The target, a pyridoxamine 5'-phosphate oxidase family protein from Bacillota, has this sequence: MSKNYDKPKYIDTKRSDSGDNEKKEQKIKYIKEMIETELFGVLATKGDTECYTSLISFACDDNFKTLVFATPIKTKKYTMIEKNTNVSILVDNRSSNKKSLNDIAAVTSLGQGRILEDKKEIQKWSKLLIDKHSYLDEFISAETTAVVLVEISKYLYVSSFQETIEWSPS

The starting design, a minibinder of 84 residues, has this sequence: GRRRGRGDDEEEEEEKEMELLKAREKLMAEFDKAVAEGITVAEAKKFAAKLHVLMAMSEDLALQQKIGAAIEEVLAVVEKLKSQ

Computed backbone of the complex, before any changes:
């Protein structure tokens, strides 16, 4: 059975406020909440002649500098990351938003993908992923599954009212 | 050589995506039956894991999102069972 997602409201292109430290701090809090709580993100990867998007289950570290996900090795997303490490991950709250369409927001995470090869790194980051997605232990641990880090350079937050911020977690 | 129009790669991909859609539908039907018969947390998590494999194998974002929605339904049941 599929869920019906509410469509986001159209975006008013006139910007209001960029200089209010309290509003910026609130938006950073919203970024953190979305990254901590949303299960899925849309991963964008780049090939030689195309861009590709796919849905991934992700987790993040305590300081929001790194996202982690797992993928079967025999996938288009894995092959693309091997060749080009530039990736982005779009996270939105449409499926989890219980309040209203006016609370819909999205976060774009920009960064570099790195396929883990070191066993200790794999164990460390797999634990973060399993902590958030406890049902994925066997999938993440499989030899046919790669664990991928995305080292984040910035987050771009947009609300339905076109209030935006850019936040670099490092 | 390949013929004009629909290529072999496109037809093969459509066939794979159709099989993944059928697998999702079968899993959700089985899940619904298991819920009616008193599913456990462990059993529900296995359904979520199987759905996740299908999501990870699909190359069609629309199908991936339909499977993701199914995973969310299963996980909602997991949370309900844990709260008992």
């Amino acid at each position: 059975m599929s869920k019906n997602y509410d469509k986001p409201k159209y975006i008013d292109t006139k910007r209001s406020d960029s200089g209010d430290n309290e509003k910026k701090e609130q938006k950073i809090k919203y970024i953190k909440e979305m990254i901590e709580t949303e299960l899925f993100g849309v991963l964008a990867t780049k090939g030689d002649t195309e861009c590709y998007t796919s849905l991934i289950s992700f987790a993040c570290d305590d300081n929001f500098k790194t996202l982690v996900f797992a993928t079967p090795i025999k996938t288009k997303k894995y092959t693309m990351i091997e060749k080009n490490t530039n990736v982005s991950i779009l996270v939105d709250n449409r499926s989890s938003n219980k309040k209203s369409l006016n609370d819909i927001a999205a976060v774009t995470s920009l960064g570099q993908g790195r396929i883990l090869e070191d066993k200790k790194e794999i164990q460390k980051w797999s634990k973060l992923l399993i902590d958030k997605h406890s049902y994925l232990d066997e999938f993440i641990s499989a030899e046919t599954t790669a664990v991928v880090l995305v080292e984040i350079s910035k987050y771009l937050y947009v609300s339905s009212f076109q209030e935006t911020i850019e936040w670099s977690p490092s | 050589g390949r013929r004009r129009g629909r290529g072999d790669d496109e037809e093969e991909e459509e066939e794979k995506e159709m099989e993944l859609l059928k697998a999702r539908e079968k899993l959700m039907a089985e899940f619904d039956k298991a819920v009616a018969e008193g599913i456990t947390v462990a059993e529900a998590k296995k359904f979520a894991a199987k759905l996740h494999v299908l999501m990870a194998m699909s190359e069609d974002l629309a199908l991936q999102q339909k499977i993701g929605a199914a995973i969310e339904e299963v996980l909602a049941v997991v949370e309900k069972l844990k709260s008992q």

The structures described here, and every verdict on binding, come from computation rather than measurement.

The site on the target includes strand residues Phe40, Tyr52, Ser54, Leu55, Ser57 and Pro72, loop residues Ser95, Ser134, Tyr135 and Leu136, and Phe139 in a helix. It thus mixes nonpolar surfaces with hydroxyl groups that can form hydrogen bonds. The binder meets it with its second and third helices and the loop between them. Each mutant is made from, and compared with, the best design so far, called the baseline.

What happens with aspartate in place of Glu59, in the binder's loop? Predicted affinity falls. Both residues make a hydrogen bond to target Tyr52 through their backbone, and the shorter aspartate also touches target Lys76 and bonds to its backbone. Binder Val53 gains contact with target Phe139 as well. These added contacts do not explain the decline, and glutamate stays.

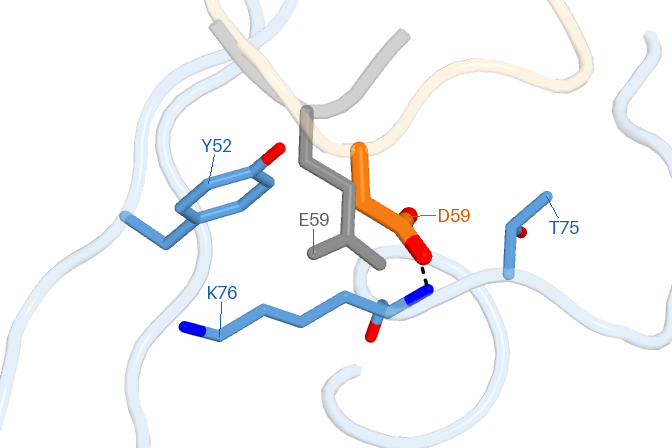
Aspartate in place of binder Glu59, with the old side chain in gray, the new one in orange, and target Tyr52, Thr75 and Lys76 in blue. Dashes in these pictures mark polar contacts in a single prediction; the description keeps to bonds found in a majority of the models.

How does the binder fare with phenylalanine in place of Gln64, on its third helix? This mutant ranks far worse. Glutamine lies against target Ser54 and Leu55 and hydrogen bonds to the backbone of Leu55. A phenyl ring cannot make that bond, which may matter, but its position is too uncertain for new contacts to be described.

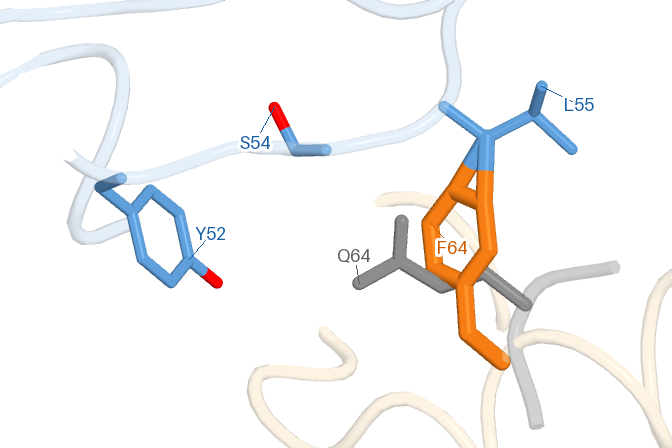
Phenylalanine in place of binder Gln64, with target Tyr52, Ser54 and Leu55.

What about alanine in place of Glu72, farther along the same helix? The predicted effect is negative. Glutamate rests on target Phe40 and hydrogen bonds to target Ser95, whereas alanine makes no lasting contact with the target. A methyl group is probably too short to span the gap.

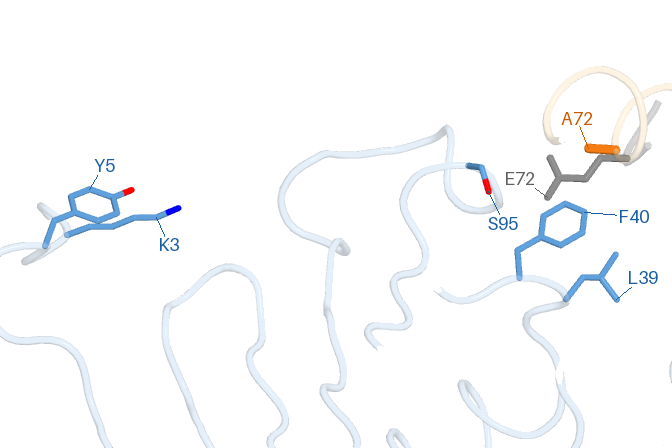
Alanine in place of binder Glu72, with target Leu39, Phe40 and Ser95.

And arginine in place of Glu72? Predicted affinity rises, and this mutant becomes the baseline. Arginine keeps the contact with target Phe40 and lies against target Ser95 instead of bonding to it. Elsewhere, binder Glu59 adds hydrogen bonds to target Tyr52 and the backbone of target Lys76. A plausible reading is that the long side chain preserves packing while its positive charge suits the nearby target Glu38.

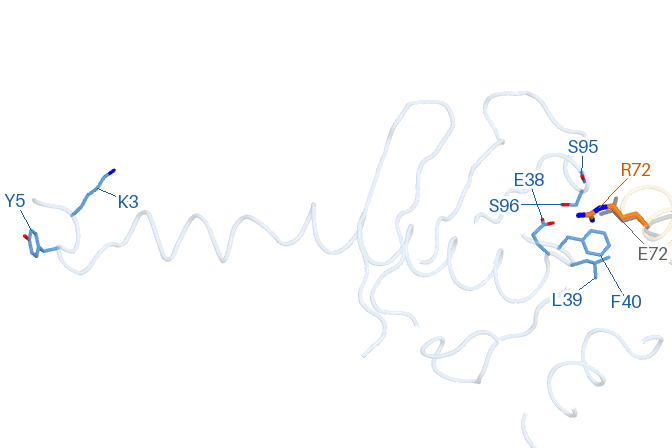
Arginine in place of binder Glu72, with target Glu38, Leu39, Phe40, Ser95 and Ser96.

What does leucine in place of His52 do, on the binder's second helix? It is predicted to weaken binding greatly. Histidine hydrogen bonds to target Ser57 while fitting against target Leu136 and Phe139. Leucine keeps the latter two contacts and adds target Tyr135, but lets go of Ser57. Among other shifts, binder Leu61 loses target Ser54 and binder Ile71 loses Tyr135. Nonpolar contact seems a poor substitute for a ring that can both pack and bond.

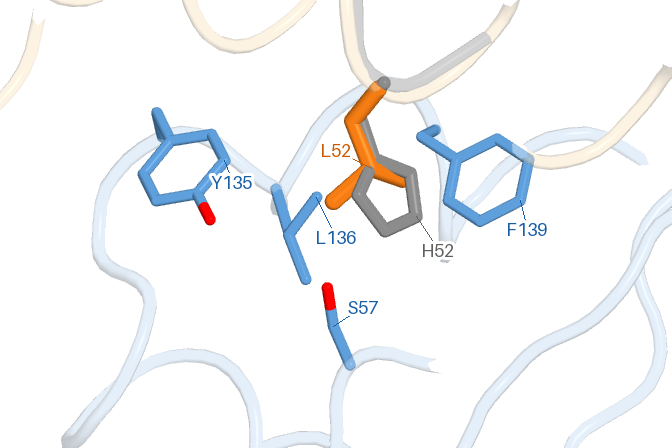
Leucine in place of binder His52, with target Ser57, Tyr135, Leu136 and Phe139.

How does valine in place of Ala49, a turn earlier on that helix, compare? It is far inferior by the score. Alanine only grazes target Tyr135, and valine makes fuller contact. However, binder Ala56 loses target Phe139, and binder Glu59 loses its added bonds to target Tyr52 and Lys76. The branched side chain may push the helix out of position, and valine is also less suited to helices than alanine.

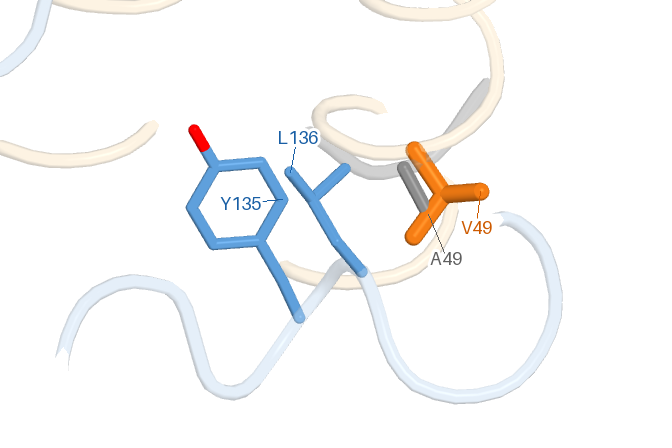
Valine in place of binder Ala49, with target Tyr135 and Leu136.

What follows from tyrosine in place of Glu59, back in the binder's loop? Predicted affinity is about unchanged, so the baseline stands. Tyrosine retains the hydrogen bond from its own backbone to target Tyr52, and exchanges glutamate's other bonds for packing against target Tyr52 and Lys76. The two ways of meeting this patch appear roughly equivalent.

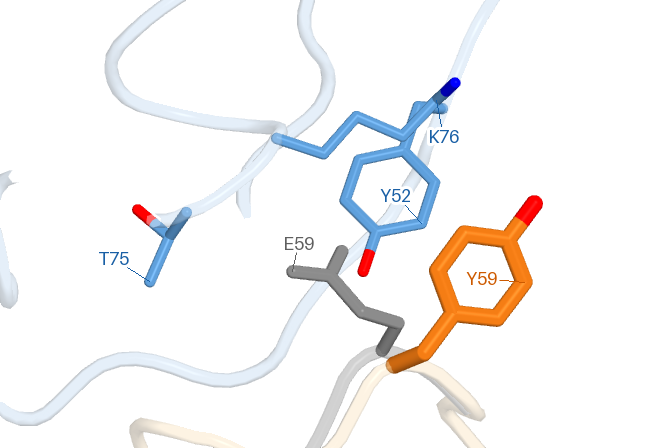
Tyrosine in place of binder Glu59, with target Tyr52, Thr75 and Lys76.

Where does a binder with asparagine in place of Gln64 stand? It ranks worse. The shorter amide still touches target Leu55 and bonds to its backbone, but no longer reaches target Ser54. Binder Leu61 picks up target Thr53, while binder Glu59 loses a bond to target Tyr52. Glutamine's length therefore seems to matter along with its amide group.

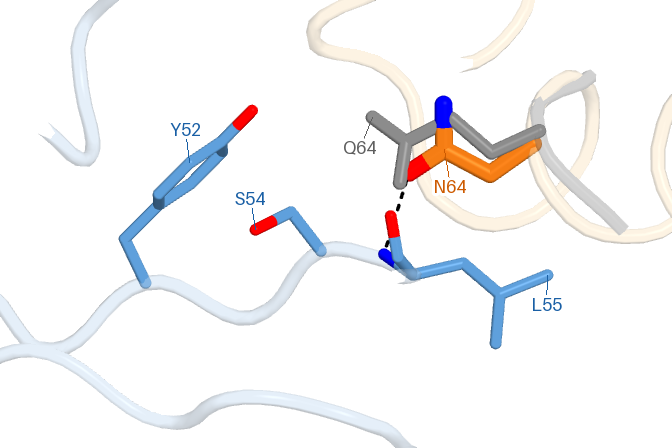
Asparagine in place of binder Gln64, with target Tyr52, Ser54 and Leu55.

What if the binder has threonine in place of His52? The swap is predicted to weaken binding. Threonine touches only target Leu136, giving up the bond to target Ser57 and the contact with target Phe139. Binder Ala56 also loses Phe139, although binder Val53 gains it. Both replacements for histidine lack the Ser57 bond, suggesting that it is valuable, though the contacts leave unclear why threonine costs less than leucine.

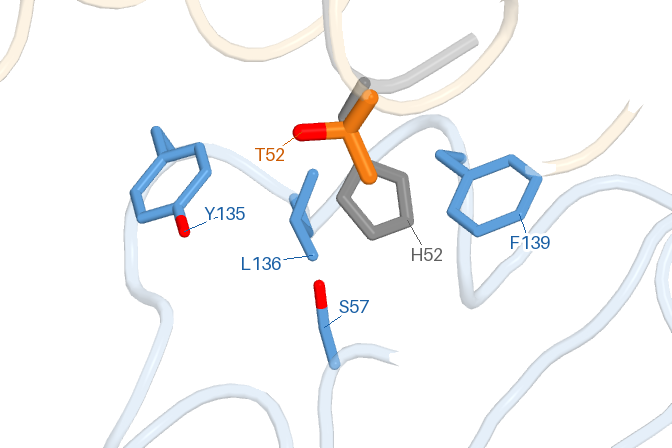
Threonine in place of binder His52, with target Ser57, Tyr135, Leu136 and Phe139.

What comes of tyrosine in place of Met55, on the binder's second helix? Predicted affinity falls sharply. Methionine sits against target Phe40 and Leu55. Tyrosine keeps both, touches target Ile56 and bonds to its backbone, while binder Lys45 stops packing against target Tyr135. The contacts alone do not account for so large a drop, but a rigid ring may fit less comfortably than flexible methionine.

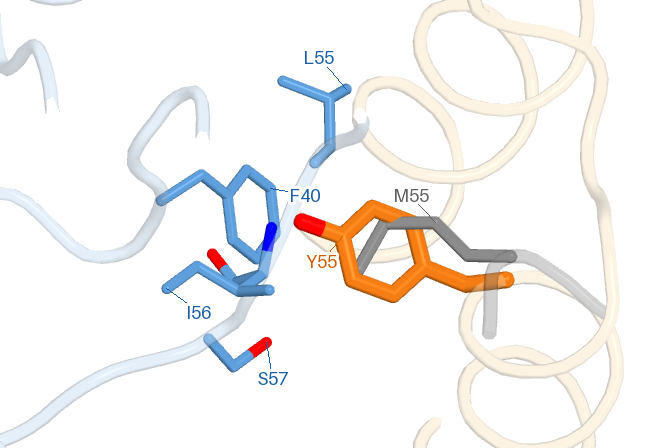
Tyrosine in place of binder Met55, with target Phe40, Leu55, Ile56 and Ser57.

How about phenylalanine in place of Ile71, on the binder's third helix? The mutant ranks far worse. Isoleucine bridges target Phe40 and Tyr135, whereas phenylalanine meets only Phe40. Binder Lys45 also loses its hydrogen bond to target Ser134, so the larger side chain may disturb how the binder sits against that target loop.

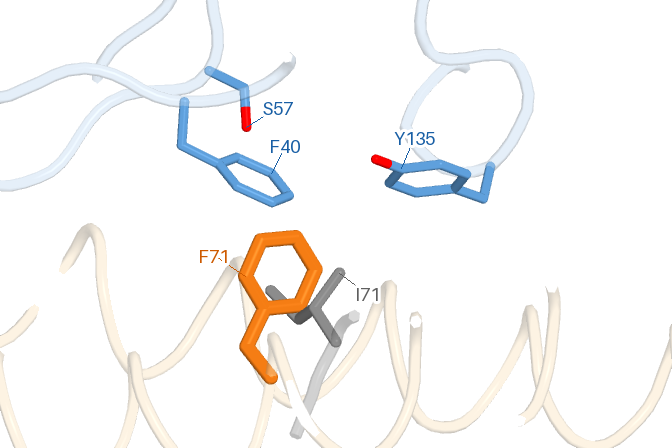
Phenylalanine in place of binder Ile71, with target Phe40, Ser57 and Tyr135.

What does phenylalanine in place of Arg72, the next binder residue, bring? The predicted effect is strongly negative. The ring touches target Phe40 and Ser95, as arginine does, and adds target Leu39, while binder Leu61 loses target Ser54. Reaching Phe40 is evidently not enough. This position may prefer a long, flexible side chain with a polar tip, which both glutamate and arginine offer.

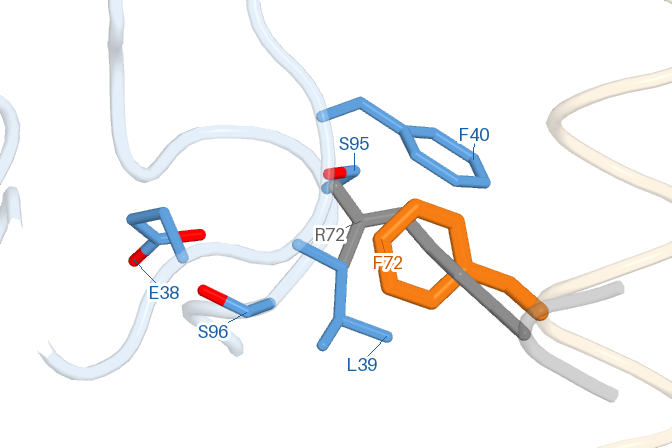
Phenylalanine in place of binder Arg72, with target Glu38, Leu39, Phe40 and Ser95.

And phenylalanine in place of Ala48, on the binder's second helix? By the score, this mutant is far inferior. Either residue contacts target Tyr135, so the ring finds no new partner. Meanwhile binder Ile71 loses Tyr135, and binder Lys45 loses its bond to target Ser134. As with position 49, a small side chain probably lets the helix lie close to the target.

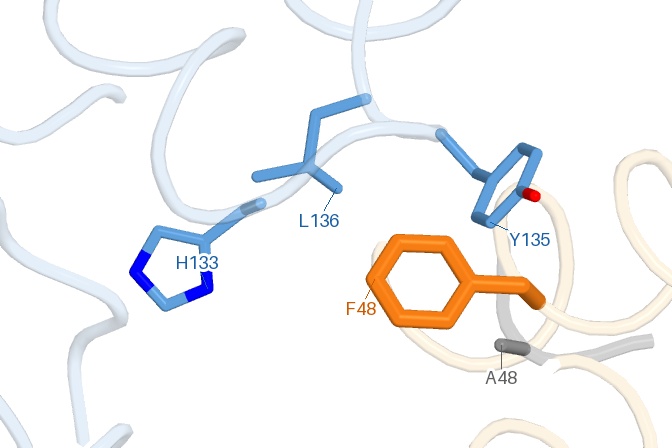
Phenylalanine in place of binder Ala48, with target His133, Tyr135 and Leu136.

How does the binder respond to arginine in place of Gln64? The swap is predicted to weaken binding considerably. Arginine cannot be placed reliably, so it is unknown what replaces glutamine's contacts with target Ser54 and Leu55. Together with phenylalanine and asparagine, it suggests a closely fitted position that tolerates a larger side chain even less than a shorter one.

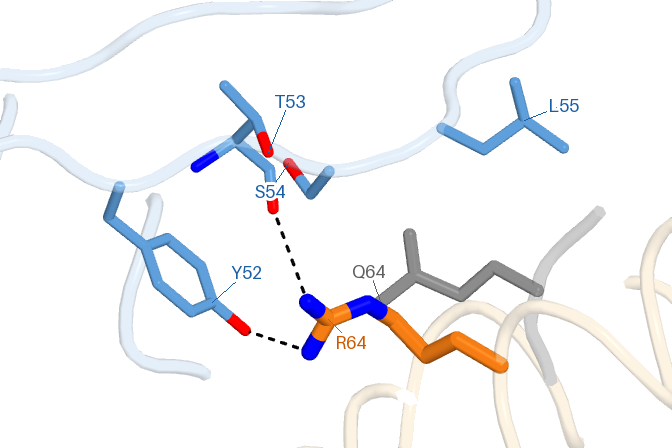
Arginine in place of binder Gln64, with target Tyr52, Thr53, Ser54 and Leu55.

What happens with tyrosine in place of Met57, at the end of the binder's second helix? The mutant ranks better and becomes the baseline, carrying Arg72 with it. Both methionine and tyrosine rest against target Pro72, so no new partner explains the gain. Aromatic rings often stack favorably on proline rings, and the same contact may simply be better made.

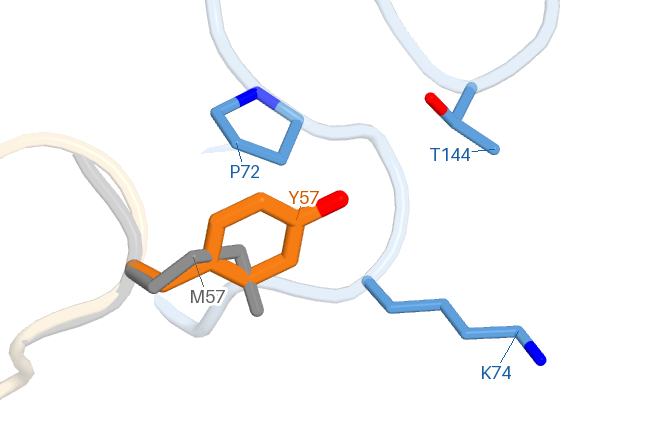
Tyrosine in place of binder Met57, with target Pro72, Lys74 and Thr144.

On this baseline, what is the effect of tyrosine in place of Glu59? The predicted effect is about neutral, and glutamate is kept. Here glutamate bonds to target Tyr52 and the backbone of target Lys76, and also leans on Lys76. Tyrosine lies against both and preserves the bond from its own backbone to Tyr52, while binder Leu61 gains target Val42. Again, packing seems to make up for the lost bonds.

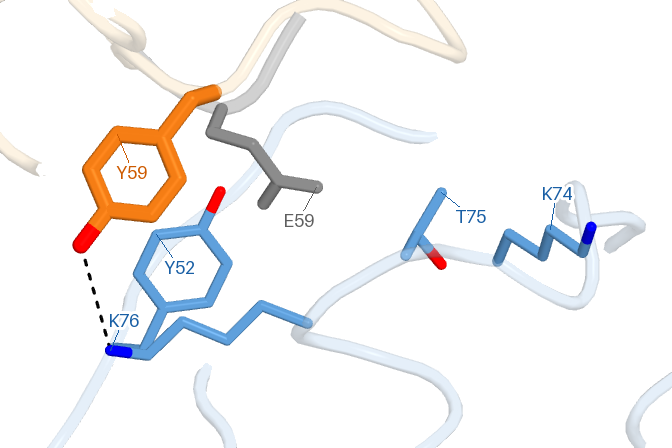
Tyrosine in place of binder Glu59, with target Tyr52, Lys74, Thr75 and Lys76.

What does alanine in place of Ser58 do in the binder's loop? It ranks about level with the baseline and is not adopted. Serine and alanine each only brush target Tyr52. The neighboring binder Glu59 loses its side-chain bonds to target Tyr52 and Lys76 at no clear cost, suggesting that those bonds contribute little.

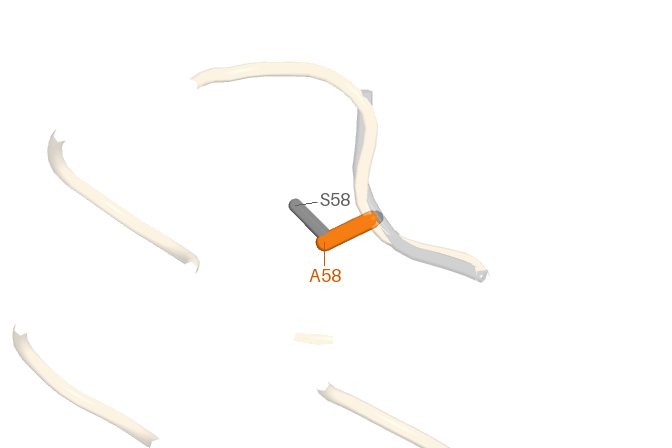
Alanine in place of binder Ser58, with no target residue near enough to be drawn.

The best design overall has arginine in place of Glu72 and tyrosine in place of Met57, and it ranks better than the start. Its sequence is: GRRRGRGDDEEEEEEKEMELLKAREKLMAEFDKAVAEGITVAEAKKFAAKLHVLMAYSEDLALQQKIGAAIREVLAVVEKLKSQ

Its interface is predicted with confidence. In this model, binder Arg72 forms a salt bridge with target Glu38, and the backbone of binder Ala56 hydrogen bonds to target Lys77.

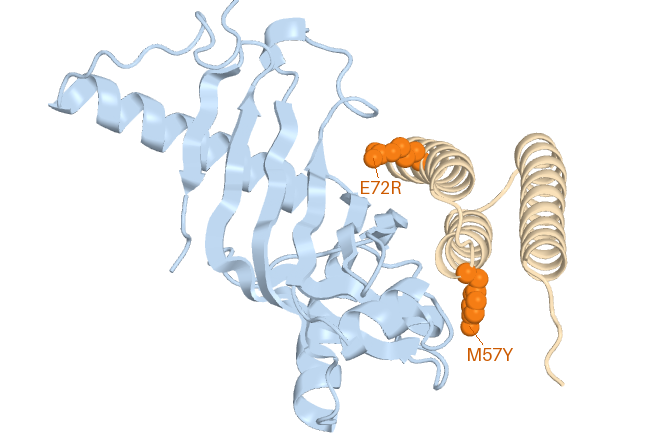
The whole final complex, with the target in pale blue, the binder in pale orange, and the changed binder side chains Tyr57 and Arg72 as orange spheres.

For this target, the predictions favor a binder that combines well-placed polar groups with closely sized nonpolar ones. Binder His52 bonds to target Ser57 while packing against target Leu136 and Phe139, and binder Gln64 has the length to touch target Ser54 while bonding to the backbone of target Leu55. Against target Phe40, binder Met55 and Ile71 are preferred to the aromatic residues tried. Beside target Tyr135, alanine is favored at binder positions 48 and 49. Binder Lys45, Ala56, Leu61 and Leu75 also line the interface, although no swap tests them.

The predicted gains come from a long, positive side chain at binder position 72, near target Glu38 and Phe40, and from tyrosine at binder position 57, against target Pro72. The binder's loop is more tolerant, accepting serine or alanine at 58 and glutamate or tyrosine at 59, though aspartate at 59 fares worse. The predictions argue against adding bulk at binder positions 48, 49, 55, 64 and 71, shortening Gln64, giving up the hydrogen bond of His52, or putting alanine or phenylalanine at 72, even where a swap adds contacts.